User: The target is the alpha subunit of bacterial L(+)-tartrate dehydratase: MFADIGEELHIEGSLEQAVNEGVRLAYTEGYLRKSVLDPITRKNTLDNTPAVLHIRFVPGDKLLLTVVPKGFGSENMSRLVMLSPSAGLPGILDTIVSTVVSAGASACPPVVVGVGIGGTMETAALLAKRQLLRPLGEPAERSDLAEIEREALERINQTGIGPMGLGGITTALAVHIGALPTHIAGLPVAVNLQCHACRHASEEI
The starting binder is a nanobody: QLQLVESGGGLVQAGGSMRLSCAASRNIESMLAGWHRQAPGKQRELVAKIYYDGTDYADSVKGRFTISRDNTKNTVYLQMNSLKVEDTAVYYCAAYDFREKQHYWGQGTQVTVSS

Predicted complex (target, then binder):
């Protein structure tokens, strides 16, 4: 879940507690699968909490909440690579395409491919996941990123073409790339995959 | 303008291992490489594919077969372990060039797994 919090907004009570209560009620009252557990003990939380909540502050007085249900078939196939800066654009493209090749059927193709370039290890990973919120097929505003998106998408869908060029299945619906300024010595590249069947919903308050 | 030549096939007992090699006539580092197989009376099927460090396998061979490559030798390998009679087929090396949008195929090598 993403929360874009207006800098002028006043919130009474705990946003995190309200989010977790909403998640608990949705999964409990909807009789949904209880899929959250301790990573070591494997004890189930039985209410799908705590929610994964990402917060940023934005100008204004509004709260934008975006819910992103995520299956772990695609999440498990996501990748973060700390490239050498000398790898350049070719290295970025190779990372995107090789991540999708390795995902295969486990990501439930066709997928949406979110890519984060630059920043740090953790901010690149978050940026990649935020790219999944972009409307399907809407190009990046930066023309250089939009060109990389088109090239990556073409290559990805060529990996799904069978022998002799017969009967290829669309492997990806879109590639959405964001970039952040990064240290001169670094080139983080994160690739987050989402199944074509997944949806997100947003609400402004 | 790319030649692919498979080698390493032959007769092997069930439960055995075998390594196939595919020698390319030029550098294929930037290409999608793979192995396909065709059993008698059946359609050719994907066995494994590799692109840089990304790999994928047919469900029937996962955990038993490993695709790899050595770019200094322009060679793609298929390590086949725990072989079964149903793995008996002609194995073809393939490469796809993203720039030319062209598939290249080897002539095939026979693998026969005896019970």
């Amino acid at each position: 879940m993403f929360a874009d919090i207006g800098e002028e907004l006043h919130i009474e009570g705990s946003l995190e507690q309200a989010v977790n209560e909403g998640v608990r009620l949705a999964y409990t009252e909807g009789y949904l699968r209880k899929s959250v557990l301790d990573p070591i003990t494997r004890k189930n939380t039985l209410d799908n909490t705590p929610a994964v909540l990402h917060i940023r502050f934005v100008p204004g007085d509004k709260l934008l909440l975006t819910v992103v249900p995520k299956g772990f078939g695609s999440e498990n196939m996501s990748r973060l690579v700390m490239l050498s800066p000398s790898a350049g654009l070719p290295g970025i493209l190779d990372t995107i395409v090789s991540t999708v090749v390795s995902a295969g059927a486990s990501a439930c193709p066709p997928v949406v491919v979110g890519v984060g370039i630059g920043g740090t290890m953790e901010t690149a990973a978050l940026l990649a996941k935020r790219q999944l919120l972009r409307p399907l097929g809407e190009p990046a505003e930066r023309s250089d990123l939009a060109e990389i998106e088109r090239e990556a998408l073409e290559r990805i869908n060529q990996t799904g073409i069978g022998p002799m060029g017969l009967g290829g299945i669309t492997t990806a619906l879109a590639v959405h790339i964001g970039a952040l300024p990064t240290h001169i010595a670094g080139l983080p590249v994160a690739v987050n995959l989402q199944c074509h069947a997944c949806r997100h919903a947003s609400e402004e308050i | 303008q790319l030649q692919l030549v498979e080698s390493g096939g032959g007769l092997v007992q069930a439960g055995g291992s075998m390594r196939l090699s595919c020698a390319a006539s030029r550098n294929i580092e930037s290409m999608l490489a793979g192995w396909h197989r065709q059993a008698p009376g059946k359609q050719r099927e994907l066995v494994a594919k590799i692109y840089y460090d990304g790999t994928d396998y047919a469900d029937s061979v996962k955990g038993r077969f490993t695709i790899s490559r050595d770019n200094t030798k322009n060679t793609v390998y298929l390590q086949m372990n725990s072989l079964k009679v149903e793995d008996t087929a002609v194995y073809y090396c393939a490469a796809y060039d993203f720039r030319e949008k062209q598939h290249y195929w080897g002539q095939g090598t026979q693998v026969t797994v005896s019970s």
Where do they meet?

Advisor: The site spans two helical stretches of the target, around D94 to S102 and E154 to G160, and a loop carrying P163. The binder's CDR2 faces mainly the first stretch and its CDR3 the second, while framework residues H36 and W105 rest on the loop. Numbering runs sequentially along each chain and follows no antibody scheme. All structures and binding outcomes here are computed, not measured.

User: Is L32->T with Y52->H and H103->V neutral as far as binding goes?

Advisor: No, it is predicted to be highly detrimental. In the starting binder, L32 rests against target T159, Y52 hydrogen-bonds to target D94, and H103 grazes the target loop. The mutant cannot be placed reliably, so its contacts are unknown and no single change can be blamed.

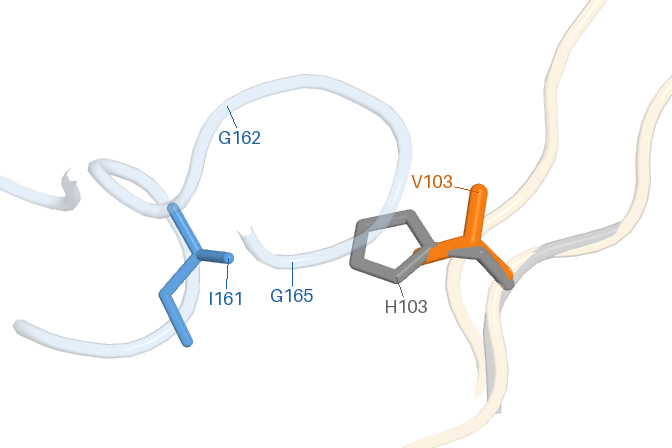
H103->V laid onto the earlier pose, with the old side chain gray, the new one orange, and target I161, G162 and G165 blue. In every panel, a dashed line is a polar contact in that particular model; the text goes by what most predictions agree on, which may be fewer bonds.

User: Is binding preserved with Y51->L, G54->I and F98->Y?

Advisor: No, predicted binding is greatly reduced. Binder Y51 normally hydrogen-bonds to target D94 and covers V97 and S98, with binder G54 nearby. Binder F98 lies across target R155, Q158 and T159. The changes could disturb both helical patches, but no dependable pose emerges to show how.

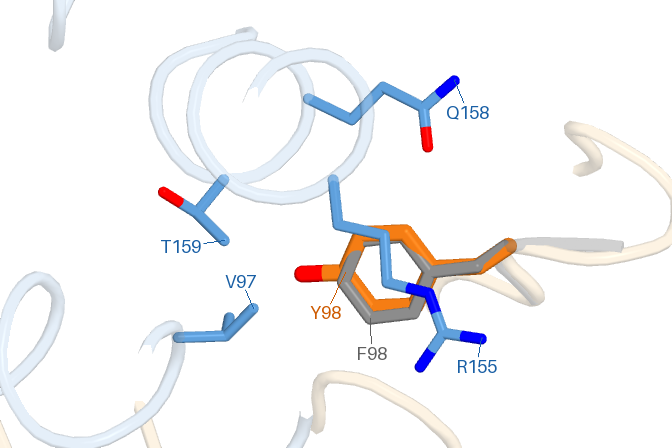
F98->Y laid onto the earlier pose, beside target V97, R155, Q158 and T159.

User: Evaluate the effect of H103->T on affinity.

Advisor: Predicted affinity increases, making this the running best. This CDR3 histidine only brushes target I161, G162 and G165, and threonine only brushes P163. Such faint contacts do not explain the gain.

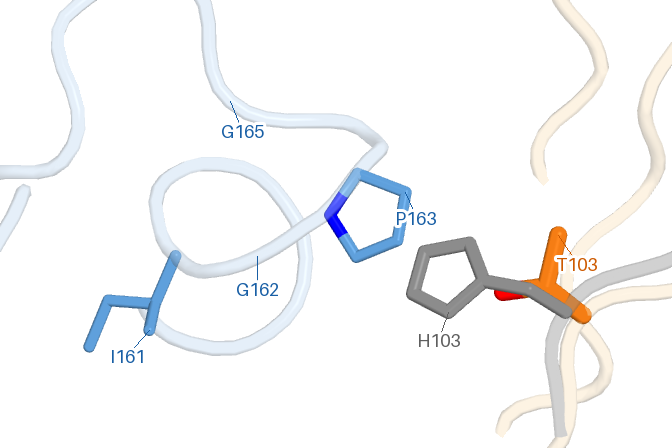
H103->T near target I161, G162, P163 and G165.

User: Is F98->Y alone a neutral change?

Advisor: No, it is predicted to be very harmful. Phenylalanine sits against target R155, Q158 and T159, whereas the tyrosine mutant finds no convincing placement. The only addition is a hydroxyl, which suggests that this spot lacks either room or a hydrogen-bond partner for it.

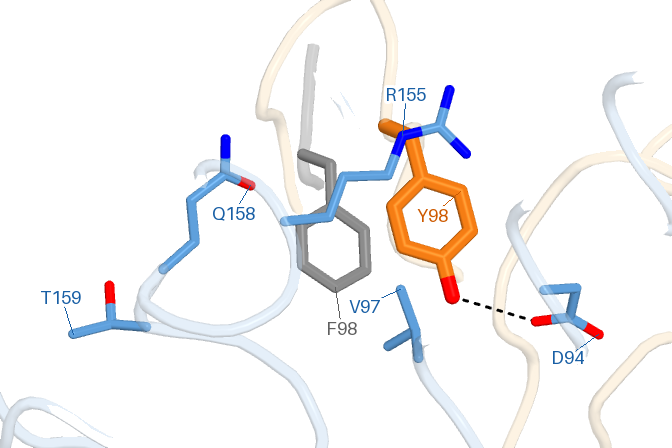
F98->Y with target D94, V97, R155, Q158 and T159.

User: Does binding survive L32->E, D53->E and A58->L?

Advisor: No, modelled binding falls sharply. In the running best, L32 contacts target T159 and M164, D53 pairs with target R79 and hydrogen-bonds to S98, and A58 skims target L166. The mutant's pose is uncertain. Burying a charge in place of leucine could be costly, though that change is not isolated.

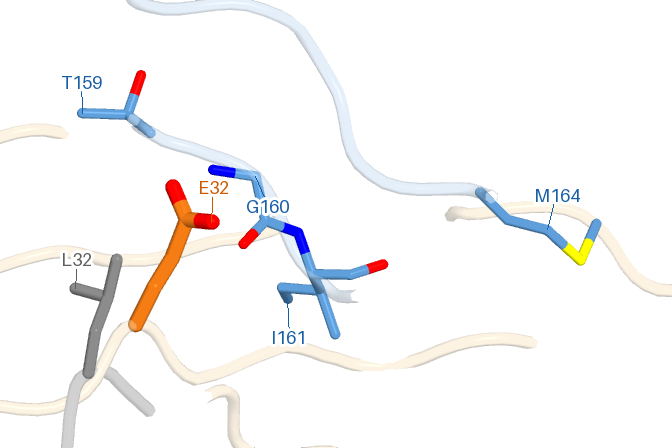
L32->E beside target T159, G160, I161 and M164.

User: How do T55->F, Y57->W and F98->Q affect affinity?

Advisor: Computed affinity decreases greatly. Beforehand, the backbone of binder T55 hydrogen-bonds to target S102, Y57 lightly meets target L166, and F98 covers the helix around target Q158. With no trustworthy new pose, added CDR2 bulk and the lost ring at 98 both remain suspects.

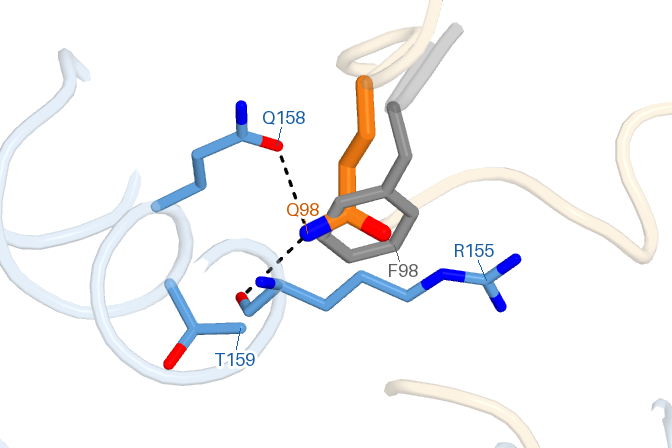
F98->Q facing target R155, Q158 and T159.

User: Is Y52->R neutral for binding?

Advisor: Yes, it is predicted to be about neutral, and it is not carried forward. Tyrosine leans on target D94 and hydrogen-bonds to it, while arginine leans on it and forms a salt bridge. The carboxylate seems about equally well served by either.

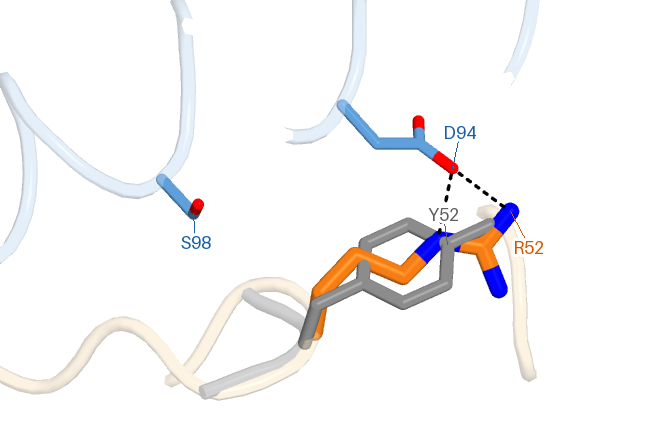
Y52->R beside target D94 and S98.

User: Is binding preserved with G54->A, Y96->V and R99->D?

Advisor: It is predicted to be preserved and improved, so all three join H103->T in the running best. Alanine's methyl settles against target S98 and V101, which glycine hardly reaches. In CDR3, V96 keeps the contact with target Q158 and adds I161. D99 forms a salt bridge with target R155, where the like-charged arginine has no steady partner.

The pose shifts too, bringing binder H36 and W105 onto target I161 and binder K101 against target E154. Binder D53 and T55 lose their polar bonds. This mutant alone cannot apportion the credit.

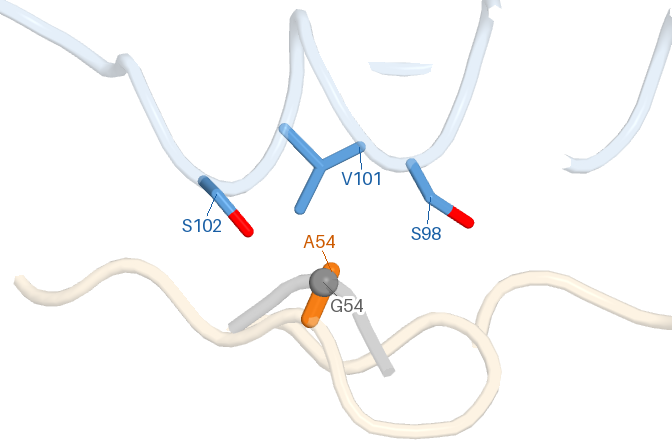
G54->A with target S98, V101 and S102.

User: Evaluate the effect of K49->L on affinity.

Advisor: Predicted affinity drops steeply. This CDR2 lysine lies against target V101 and hydrogen-bonds to the backbone of T159, linking the two helical stretches. Leucine only grazes target T159 and L166. The pose moves, binder H36 trades target I161 for L166, and binder V96 and F98 lose target I161 and T159 respectively. Lysine's reach and amino group probably both matter.

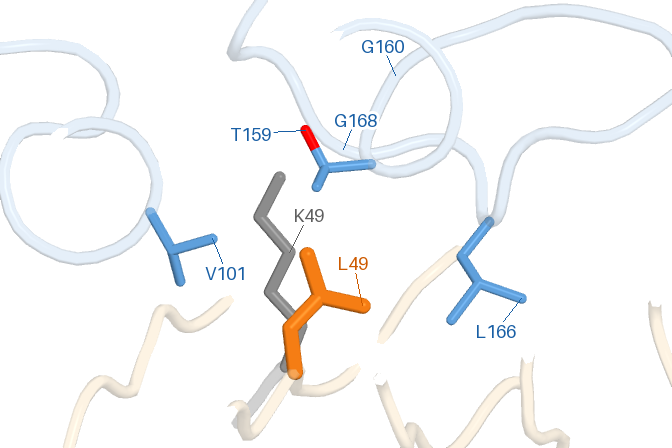
K49->L among target V101, T159, G160 and L166.

User: Is the reversal V96->Y neutral?

Advisor: No, it is computed to be strongly detrimental. Tyrosine still meets target Q158, but the pose shifts. Binder positions 36, 96 and 105 all lose target I161, and binder F98 loses target Q158. This isolates valine as valuable here, perhaps because a compact side chain lets its neighbours seat closely.

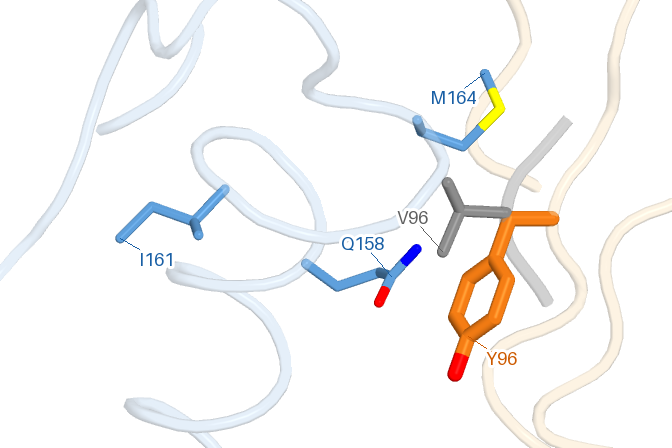
V96->Y near target Q158, I161 and M164.

User: Is binding retained with K49->H, A54->F and F98->A?

Advisor: No, it is expected to be much weaker, and the complex cannot be modelled with confidence. The binder gives up the lysine that bonds to target T159, the methyl against target S98 and V101, and the ring beside target R155. Any of these could contribute.

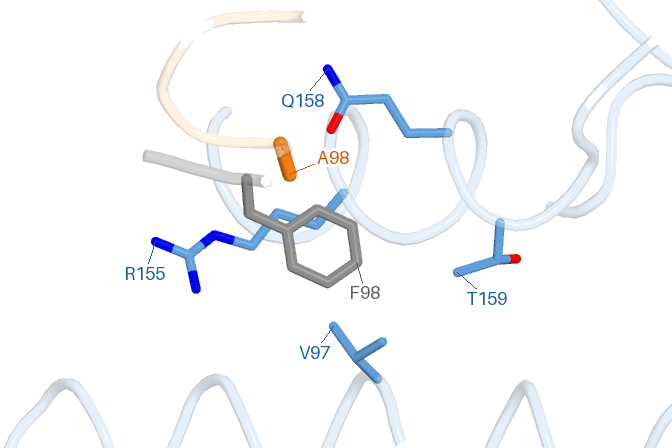
F98->A laid onto the earlier pose, with target V97, R155, Q158 and T159.

User: What do Y51->F, Y52->R and Q102->R do to affinity?

Advisor: Predicted affinity increases, and this mutant becomes the running best. Binder F51 loses the hydrogen bond to target D94 but keeps its ring against D94, V97 and S98. R52 replaces tyrosine's contacts with a salt bridge to D94, and position 102 goes from no steady contact to brushing target Q158. Arginine may satisfy D94 well enough to make the hydroxyl at 51 dispensable, but the source of the gain is not isolated.

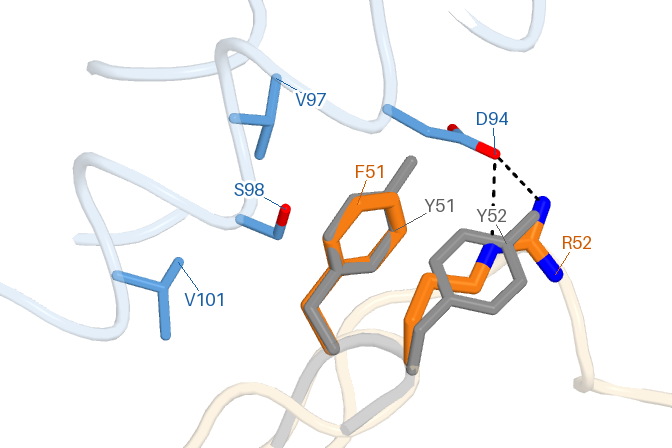
Y51->F and Y52->R with target D94, V97, S98 and V101.

User: Are F51->Y, R52->Y and A54->G neutral together?

Advisor: No, they are predicted to be detrimental. Both tyrosines hydrogen-bond to target D94, and binder D53 and T55 regain their polar bonds. However, glycine gives up alanine's snug fit on target S98, V101 and S102, and binder D99 loses its salt bridge to target R155. The restored bonds apparently do not make up for what is lost.

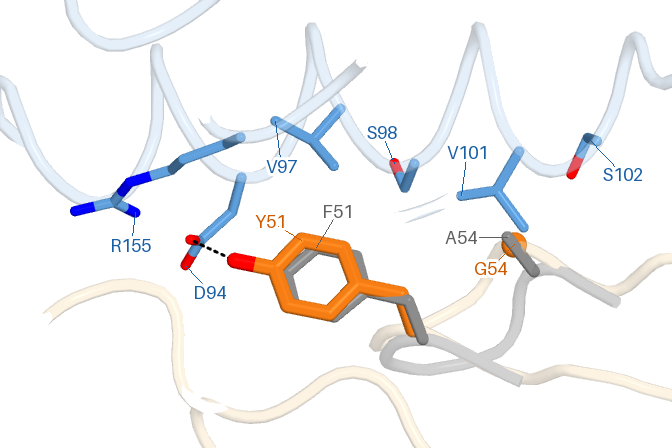
F51->Y and A54->G with target D94, S98, V101, S102 and R155.

User: Is binding preserved with T55->Y, V96->Q and K101->H?

Advisor: No, predicted binding is far weaker. Binder position 55 stays marginal, and Q96 adds hydrogen bonds to target Q158. H101 hydrogen-bonds to target E154 and Q158, replacing lysine's salt bridge to E154. The lost charge pair, or the cost of stripping water from glutamine, may outweigh the new bonds.

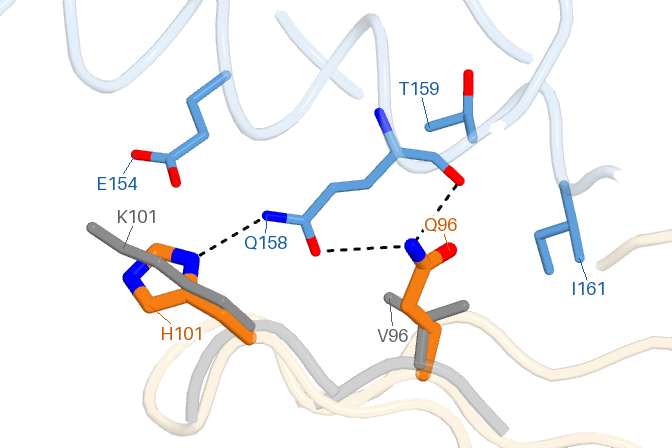
K101->H and V96->Q near target E154, Q158, T159 and I161.

User: Evaluate the effect of A54->Y on affinity.

Advisor: Modelled affinity decreases greatly. Tyrosine keeps target S98 and S102 and reaches R79, but leaves V101, which binder F51 now contacts. The space against this helix seems to suit a methyl much better than a ring.

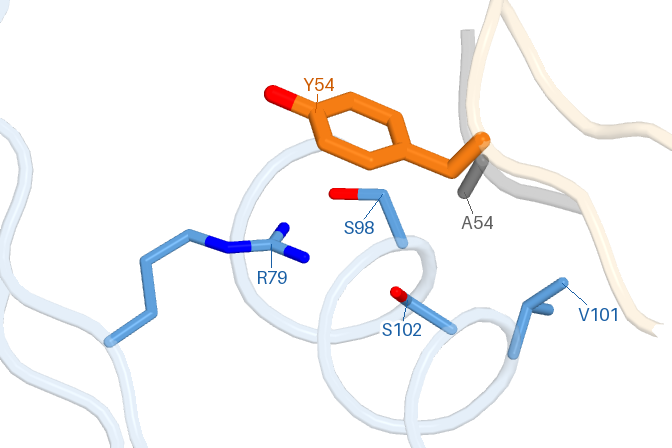
A54->Y beside target R79, S98, V101 and S102.

User: Is L32->F with F98->L and T103->P neutral?

Advisor: No, the prediction is a large loss. Binder F32 still meets target T159, while L98 holds target R155 and Q158 but loses T159. P103 lacks even threonine's light touch on target I161. Binder K49 loses its bond to the target backbone, and K101 switches its salt bridge from target E154 to E151 and leans on Q158. Keeping side chains hydrophobic appears insufficient, though proline could also distort CDR3.

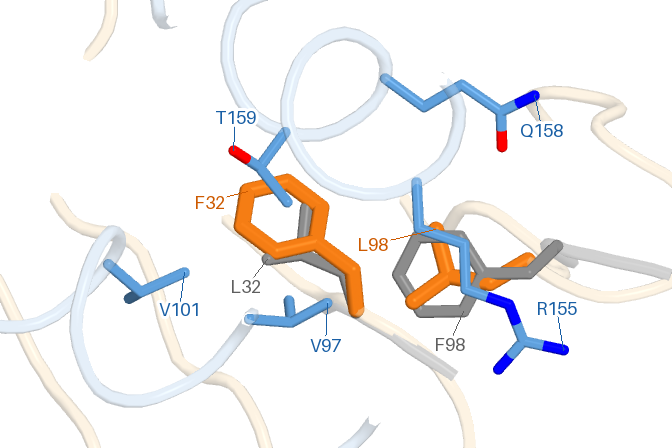
F98->L and L32->F with target V97, V101, R155, Q158 and T159.

User: Does binding hold with F51->Y, T55->L and T103->K?

Advisor: No, it is predicted to be reduced. Binder Y51 trades ring contact with target D94 for a hydrogen bond and reaches V101, and binder F98 gains target V97. Positions 55 and 103 make only glancing contacts before and after. These contacts offer no clear reason for the decline.

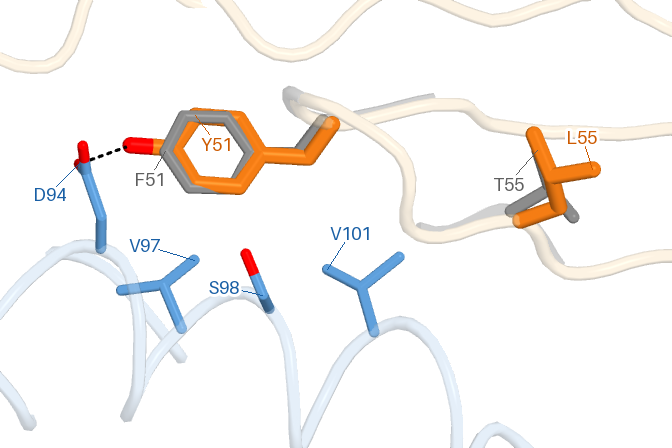
F51->Y and T55->L near target D94, V97, S98 and V101.

User: Which design is best overall?

Advisor: It carries Y51->F, Y52->R, G54->A, Y96->V, R99->D, Q102->R and H103->T. Its predicted binding is far better than the starting design's, and its interface is modelled with confidence.

Its sequence is: QLQLVESGGGLVQAGGSMRLSCAASRNIESMLAGWHRQAPGKQRELVAKIFRDATDYADSVKGRFTISRDNTKNTVYLQMNSLKVEDTAVYYCAAVDFDEKRTYWGQGTQVTVSS

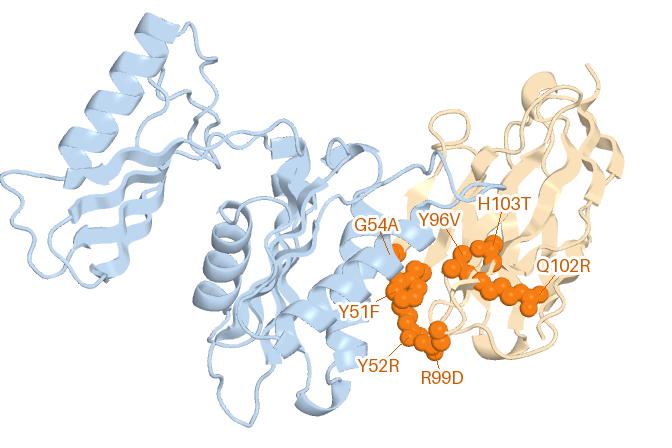
The whole final complex, with the target pale blue, the binder pale orange, and side chains that differ from the start as orange spheres.

User: What does this target want from a binder?

Advisor: The predictions favor a closely fitted, largely nonpolar center flanked by charge pairs. Single changes give the firmest support to four binder residues: lysine at 49 to reach the backbone of target T159, a small alanine at 54 against target S98, V101 and S102, a compact valine at 96 beside target Q158, and phenylalanine at 98 across target R155, Q158 and T159.

With less direct evidence, they favor binder L32 on target T159, H36 on target I161, D56 on target V101, and the F51 ring over target D94, V97 and S98. Around these, binder R52, D99 and K101 complement target D94, R155 and E154 respectively, although R52 alone is about neutral.

The predictions disfavor bulky rings at 54 or 96, a hydroxyl at 98, and leucine at 49. Mutants with smaller residues at 98 also fare badly, though always alongside other changes. Extra hydrogen bonds do not improve predicted binding here when close packing or a salt bridge is lost along the way.